Fitting a nanobody to a cohesin domain-containing protein

How can a binder cover a patch of greasy side chains while also satisfying the charges around it? That was the problem posed by this site on a cohesin domain-containing protein from the Bacteroidota/Chlorobiota group, where strands bearing valine, leucine and isoleucine also carried acids and bases. All structures and effects described here came from computation, not experiment.

The target sequence was: MSQRKTYRYKNLSVAVQDNEDVTFTVDFISDVNTSYTLVDIPGNNDPEIDDEGSALLGKGSDLRSEKTIVVCDVDNLADQEDRITINFLVNGEVIVPFDKPKSEEPRPIIVLKIKFPEP

The starting nanobody was: DVQLVESGGGLVQAGGSLRVSCAASGRSFDYYTFGWFRQAPGKEREFVAAISGSGGSTYYADSVKGRFTISRDSAKNTVYLQMNSLKPEDTAVYYCAADYYIPISSYGRPSQYDYWGQGTQVTVSS

Computed backbone of the complex, before any changes:
Amino acid sequence: MSQRKTYRYKNLSVAVQDNEDVTFTVDFISDVNTSYTLVDIPGNNDPEIDDEGSALLGKGSDLRSEKTIVVCDVDNLADQEDRITINFLVNGEVIVPFDKPKSEEPRPIIVLKIKFPEP
Amino acid sequence: DVQLVESGGGLVQAGGSLRVSCAASGRSFDYYTFGWFRQAPGKEREFVAAISGSGGSTYYADSVKGRFTISRDSAKNTVYLQMNSLKPEDTAVYYCAADYYIPISSYGRPSQYDYWGQGTQVTVSS
Repeated sequence: MSQRKTYRYKNLSVAVQDNEDVTFTVDFISDVNTSYTLVDIPGNNDPEIDDEGSALLGKGSDLRSEKTIVVCDVDNLADQEDRITINFLVNGEVIVPFDKPKSEEPRPIIVLKIKFPEP
Repeated sequence: DVQLVESGGGLVQAGGSLRVSCAASGRSFDYYTFGWFRQAPGKEREFVAAISGSGGSTYYADSVKGRFTISRDSAKNTVYLQMNSLKPEDTAVYYCAADYYIPISSYGRPSQYDYWGQGTQVTVSS
């Protein structure tokens, strides 16, 4: 079986205050049956999101030492959909407006590499 | 993020076998592409072998095909490099590297890997 296509966004940067709670959100515009998102943050606690929703990553000060890595595994999109449209957000702001034809890859893997510098 | 720790290096006679291991920390083991690279003194770092995360696809440098086998054990979060029919020219420090979902055309490119181990010395005597 050929590898599933991976879409990589390596140069994302979102300024956050030291004491600011940082929340990451996966918002499916397309109807999805099954997806899974892992967020690999600095340290040992890696939040997970089933299908869509939000995860608290921590305080801004805790996220500066290394990039935060998001892996969104879209396993099963609803049959009627012909595009895969997903907003990835930090604290309510869209950082990646993902929008690709299902025909290009019906089961994409989406990788984000995010820095959280001081403002 | 992932920490990678190699082990199993040592001294071996030409024609012998050795297995080096790469233990990976973290929960995302199945999402990593792992690569083995090696560097002999005075030479550039050289690709040896790579294995994909979920699919287990493998790719080998021509110089090691048929002699080396890369494998993974998800239960132990460990990647192995079995080295058979060793030659003196296989003498090098062997490095484990990883990153999320590296495309197969890029497996051999060190710049595609953000995470590296400290290396383990393999010495093959004549």

Residues were numbered sequentially along each chain, without an antibody scheme. The starting binder laid Tyr100 and Tyr101, in its CDR3 loop, against the target's Val71 and Val111, with charged pairs nearby. Each mutant was built on the running best and compared with it, and its mutations were kept only if it took that place.

The binder was first altered by Arg27 to Tyr and Tyr31 to Leu in CDR1, with Asp114 to Val in CDR3. Its predicted grip loosened. Arg27 had formed a salt bridge with the target's Glu48, and Asp114 with its Lys113, while Tyr31 had rested on its Leu38. The mutant could not be placed reliably, perhaps because neutral side chains could not replace those charge pairs.

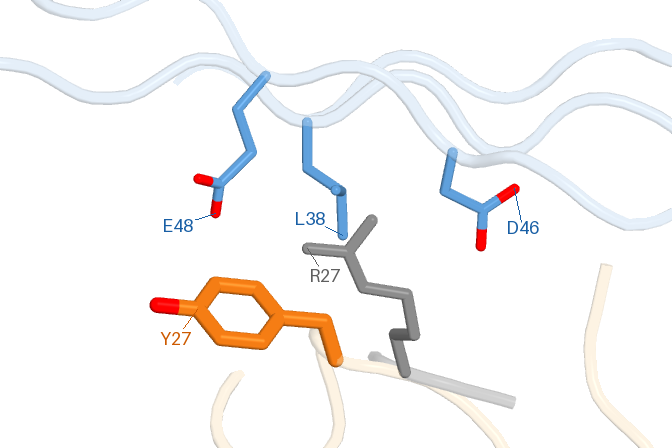
Arg27 to Tyr near the target's Leu38, Asp46 and Glu48, with the old side chain gray, the new one orange and target residues blue. In every panel, a dashed line is a polar contact in that particular model; the text counts only contacts that most of the models share.

The model suggested that Tyr32 to Leu in CDR1, with Ser54 to Leu and Gly55 to Asp in CDR2, enhanced recognition, and this mutant became the running best. Position 32 gave up its hydrogen bond to the target's Asp40, and Asp55 only grazed the target. Leu54, however, reached the target's Gln3, Arg4 and Ile109, where serine had made no lasting contact. That added nonpolar surface plausibly helped.

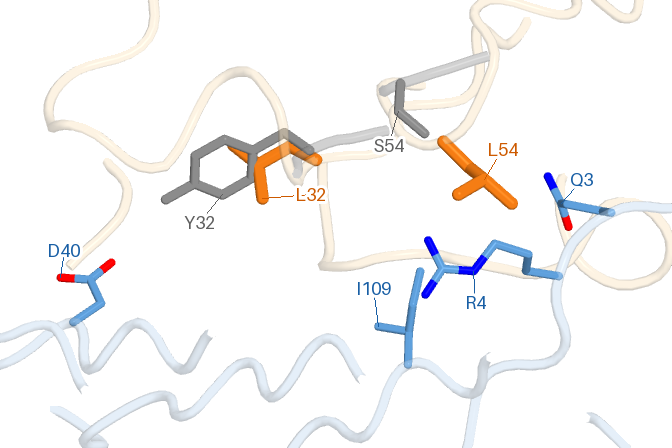
Ser54 to Leu and Tyr32 to Leu, with the target's Gln3, Arg4, Asp40 and Ile109.

Introduced together, Leu54 to Asp and the CDR3 mutations Ile104 to Asn and Gln112 to Trp were a predicted setback. Aspartate, short and charged, lost the packing on the target's Ile109. Trp112 leaned on the target's Arg8 but dropped glutamine's hydrogen bonds to it, while position 104 remained peripheral. Either loss could have mattered.

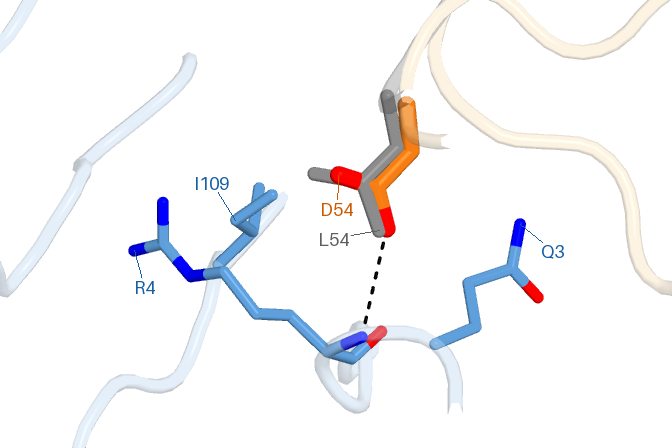
Leu54 to Asp beside the target's Gln3, Arg4 and Ile109.

For Ser28 to Lys in CDR1 with Tyr100 to Leu, computed binding was far lower. Both original hydroxyls had hydrogen-bonded to the target's Asp40, and the tyrosine ring had covered its Ile69, Val71 and Val111. No dependable pose emerged. Leucine may have been a poor substitute for that broad ring, though the lysine could also have contributed.

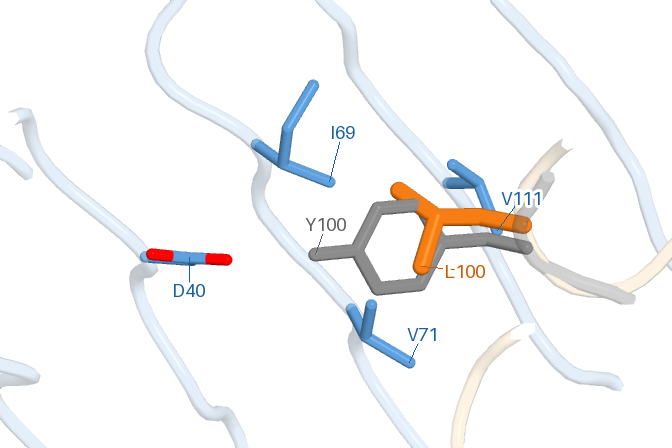
Tyr100 to Leu with the target's Asp40, Ile69, Val71 and Val111.

Next came Ile102 to Tyr alone, in CDR3, and the modelled grip weakened. Both side chains merely brushed the target's Gln3 and Arg8, but the binder's Ser52, Leu54 and Tyr107 lost their contacts with Gln3. The larger ring may have nudged neighboring loops out of place.

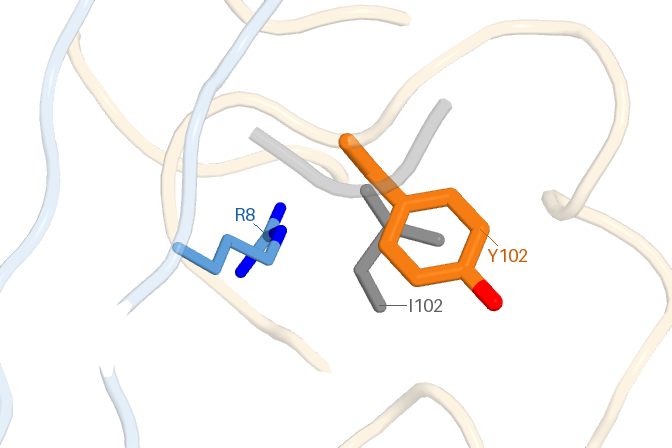
Ile102 to Tyr near the target's Arg8.

Ser52 to Tyr in CDR2, with Tyr100 to Met and Tyr101 to Phe, was predicted to hinder recognition severely. Ser52 had hydrogen-bonded to the target's Gln3, and the tyrosines had covered the hydrophobic center. With no trustworthy pose, the cause stayed open, although flexible methionine offered neither the ring nor the hydroxyl of Tyr100.

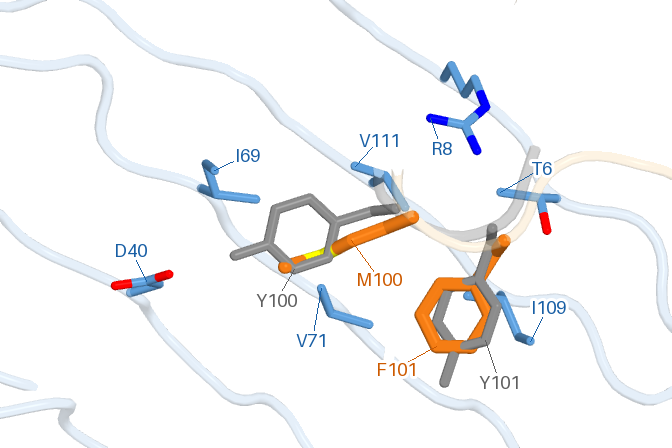
Tyr101 to Phe and Tyr100 to Met, with target residues including Thr6, Asp40, Val71 and Val111.

Arg27 to Tyr with Tyr100 to Ser was a large setback for predicted binding. The mutations removed the charge facing the target's Glu48 and the ring over its Ile69 and Val71, and the model found no convincing arrangement. Serine kept a hydroxyl, but was presumably too short to fill the space.

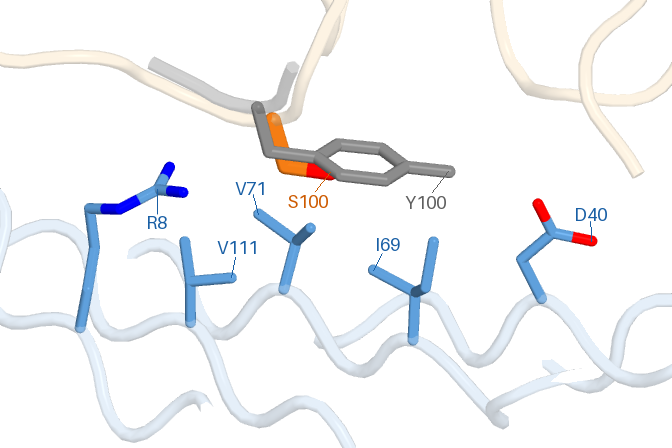
Tyr100 to Ser with the target's Arg8, Asp40, Ile69, Val71 and Val111.

For Ser57 to His in CDR2, Tyr101 to Met and Asp114 to Glu, expected binding was higher, giving a new running best. His57 newly touched the target's Gln3, and Glu114 kept the salt bridge to its Lys113, though not to Lys10. Met101 stayed on the target's Thr6, Ile109 and Val111 but left Val71. The binder's Tyr31 moved onto that valine and the target's Tyr36, and hydrogen-bonded to Asp73. The slimmer methionine may have made room for it.

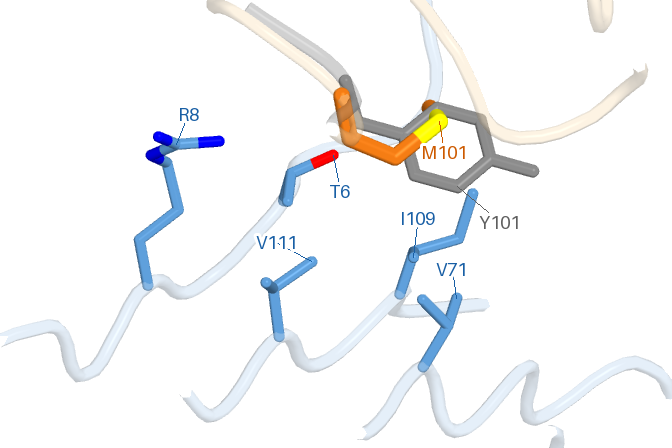
Tyr101 to Met with the target's Thr6, Arg8, Val71, Ile109 and Val111.

The binder was then altered by Ser28 to Gly and Gln112 to Glu. Its computed grip tightened, and both mutations were carried forward. Position 28 remained marginal, whereas Glu112 formed a salt bridge with the target's Lys10, which glutamine had only skimmed. The binder's Arg27 also gained contacts with the target's Asp46 and Pro47. Charge pairing or a more pliable CDR1 might have been responsible.

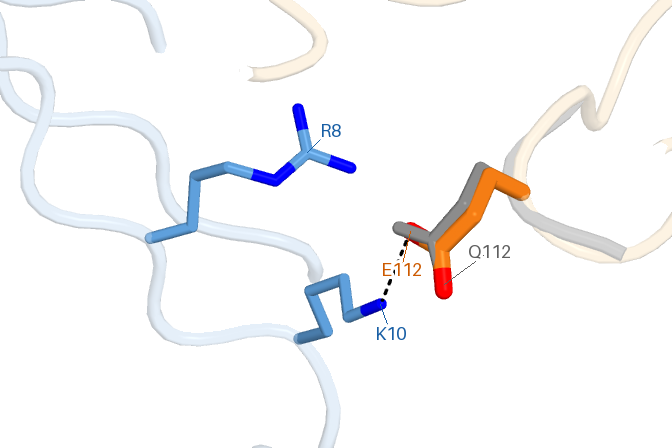
Gln112 to Glu beside the target's Arg8 and Lys10.

The model suggested that Gly108 to Pro, in CDR3, left recognition about the same, so it was not kept. Neither residue held on to the target. Elsewhere, the binder's framework residue Asp1 gained contacts with the target's loop from Ile41 to Gly43, and its Arg27 lost the bond to Pro47.

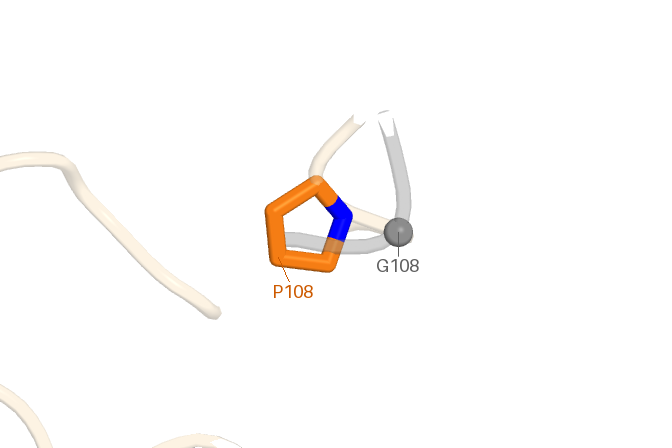
Gly108 to Pro, with no target residue close enough to be drawn.

Gly28 to Tyr with Tyr100 to Phe was a setback for modelled binding. Tyr28 packed on the target's Leu38 and hydrogen-bonded to its Asp40, and Phe100 preserved the ring's hydrophobic contacts. Yet the backbones of binder residues 100 and 101 lost their bonds to the target's Arg8. A shifted CDR3 may have outweighed the new contacts.

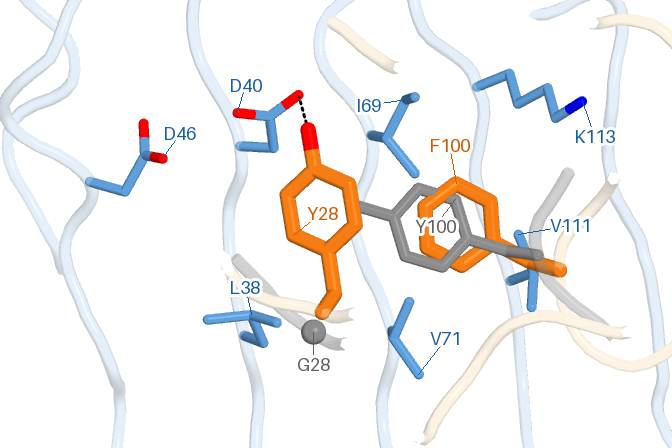
Tyr100 to Phe and Gly28 to Tyr, with target residues including Leu38, Asp40, Ile69 and Val71.

For Pro103 to Ser, in CDR3, predicted binding was steady, and the running best stayed. Proline had only grazed the target's Arg8 and serine made no persistent contact, so little changed at the interface.

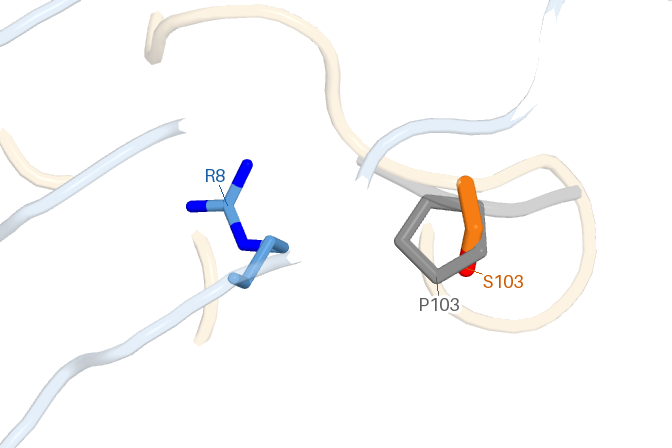
Pro103 to Ser near the target's Arg8.

With Tyr31 to Arg and Asp55 to Gln, the binder's expected grip loosened greatly. Asp55 had been peripheral, but Tyr31 had fitted against the target's Tyr36, Val71 and Asp73. Arginine could in principle have paired with that aspartate, yet no reliable pose appeared. Losing the ring seemed the likelier cause.

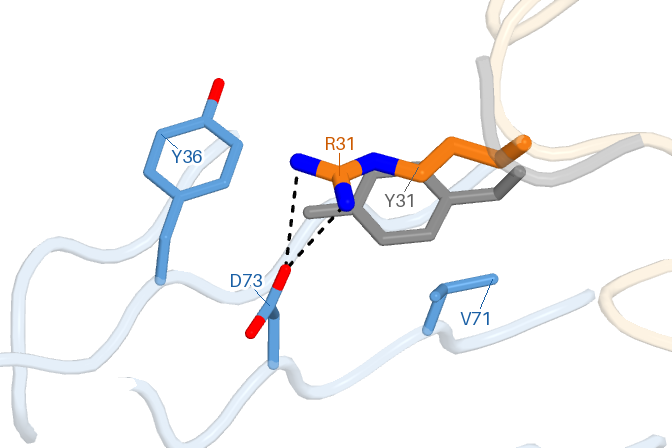
Tyr31 to Arg with the target's Tyr36, Val71 and Asp73.

The model suggested that Leu54 to Asn, with Asp99 to Trp and Tyr107 to Thr in CDR3, hindered recognition. Asn54 barely reached the target's Ile109, and Thr107 lost a faint contact with its Gln3. Trp99 packed on the target's Ile69 but forfeited aspartate's salt bridges to Arg8 and Lys113, probably a poor exchange beside those positive charges.

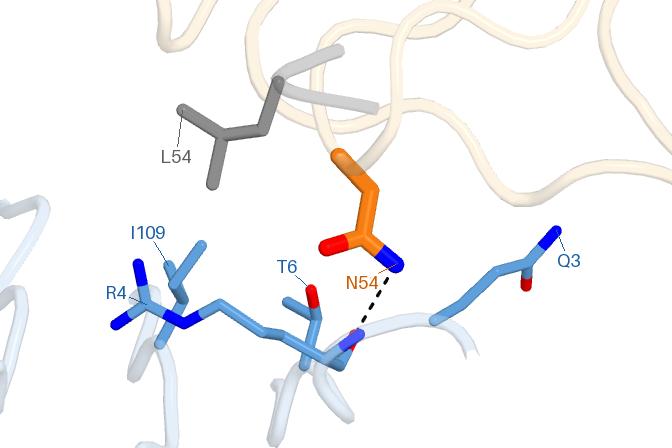
Leu54 to Asn with the target's Gln3, Arg4, Thr6 and Ile109.

Introduced together, Pro103 to Ser and Gly108 to Pro were a predicted improvement and entered the running best, although each had been neutral alone. Neither new residue held the target. Instead, the binder's Asp1, Tyr100 and Glu114 gained contacts with the target's Ile41, Asp40 and Ile69, respectively, while the salt bridge to its Lys10 disappeared. Relocating a proline may have reshaped CDR3 favorably.

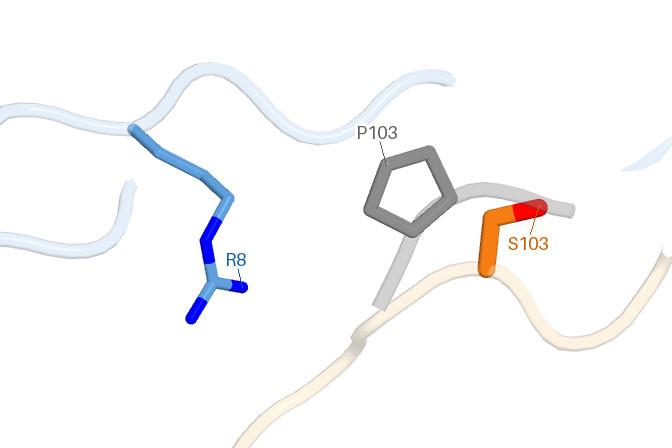
Pro103 to Ser beside the target's Arg8.

For Tyr31 to Gln, Asp55 to Thr and Tyr100 to Lys, computed binding was far lower. Asp55 had contributed little direct contact, but both tyrosines had packed on the target's Val71 while hydrogen-bonding to its aspartates. No credible pose remained, plausibly because flexible polar chains covered that greasy surface poorly.

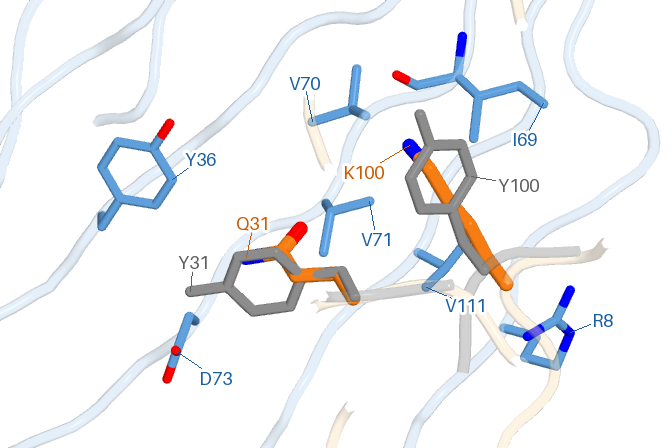
Tyr100 to Lys and Tyr31 to Gln, laid onto the earlier design's pose, with target residues including Tyr36, Ile69, Val71 and Asp73.

The binder was altered by Ile102 to Leu. Its predicted grip tightened, and the mutation was kept. Both isomers just brushed the target's Arg8, and the binder's distant Asp1 gained a hydrogen bond to the backbone of the target's Gly43. The contacts did not clearly explain the gain.

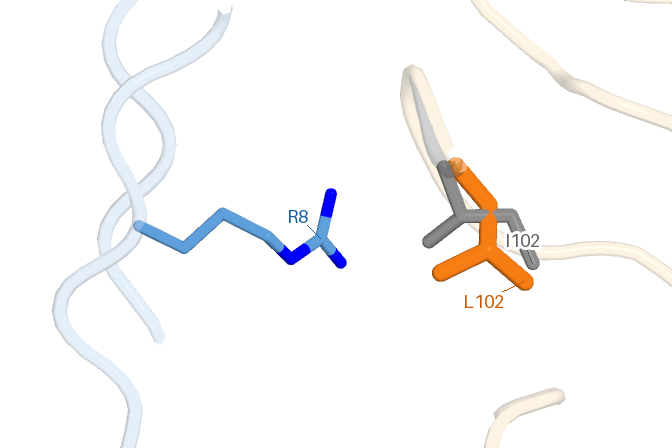
Ile102 to Leu near the target's Arg8.

That mutant was the best overall, with a confidently modelled interface and predicted binding far above that of the start.

Its sequence was: DVQLVESGGGLVQAGGSLRVSCAASGRGFDYLTFGWFRQAPGKEREFVAAISGLDGHTYYADSVKGRFTISRDSAKNTVYLQMNSLKPEDTAVYYCAADYMLSISSYPRPSEYEYWGQGTQVTVSS

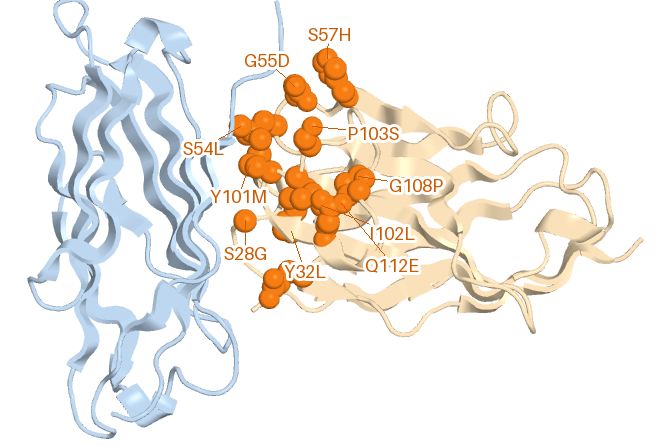
The final complex, with the target pale blue, the binder pale orange and side chains that differ from the start as orange spheres.

What, then, did this target want? The predictions favored tyrosines at binder positions 31 and 100, flanking the target's Val71 and hydrogen-bonding to its Asp73 and Asp40. They favored nonpolar Leu54 and Met101 against the target's Ile109, and complementary charges around that center: Arg27 facing the target's Glu48, Asp99 facing its Arg8 and Lys113, and Glu114 facing its Lys67 and Lys113. Within CDR3, they preferred leucine at 102 and Ser103 together with Pro108.

The predictions argued against tyrosine at 102 and against mutants that replaced Tyr31 or Tyr100, made position 54 polar, or removed the charges at 27, 99 or 114. Most of those mutations came in groups, so their individual costs remained uncertain.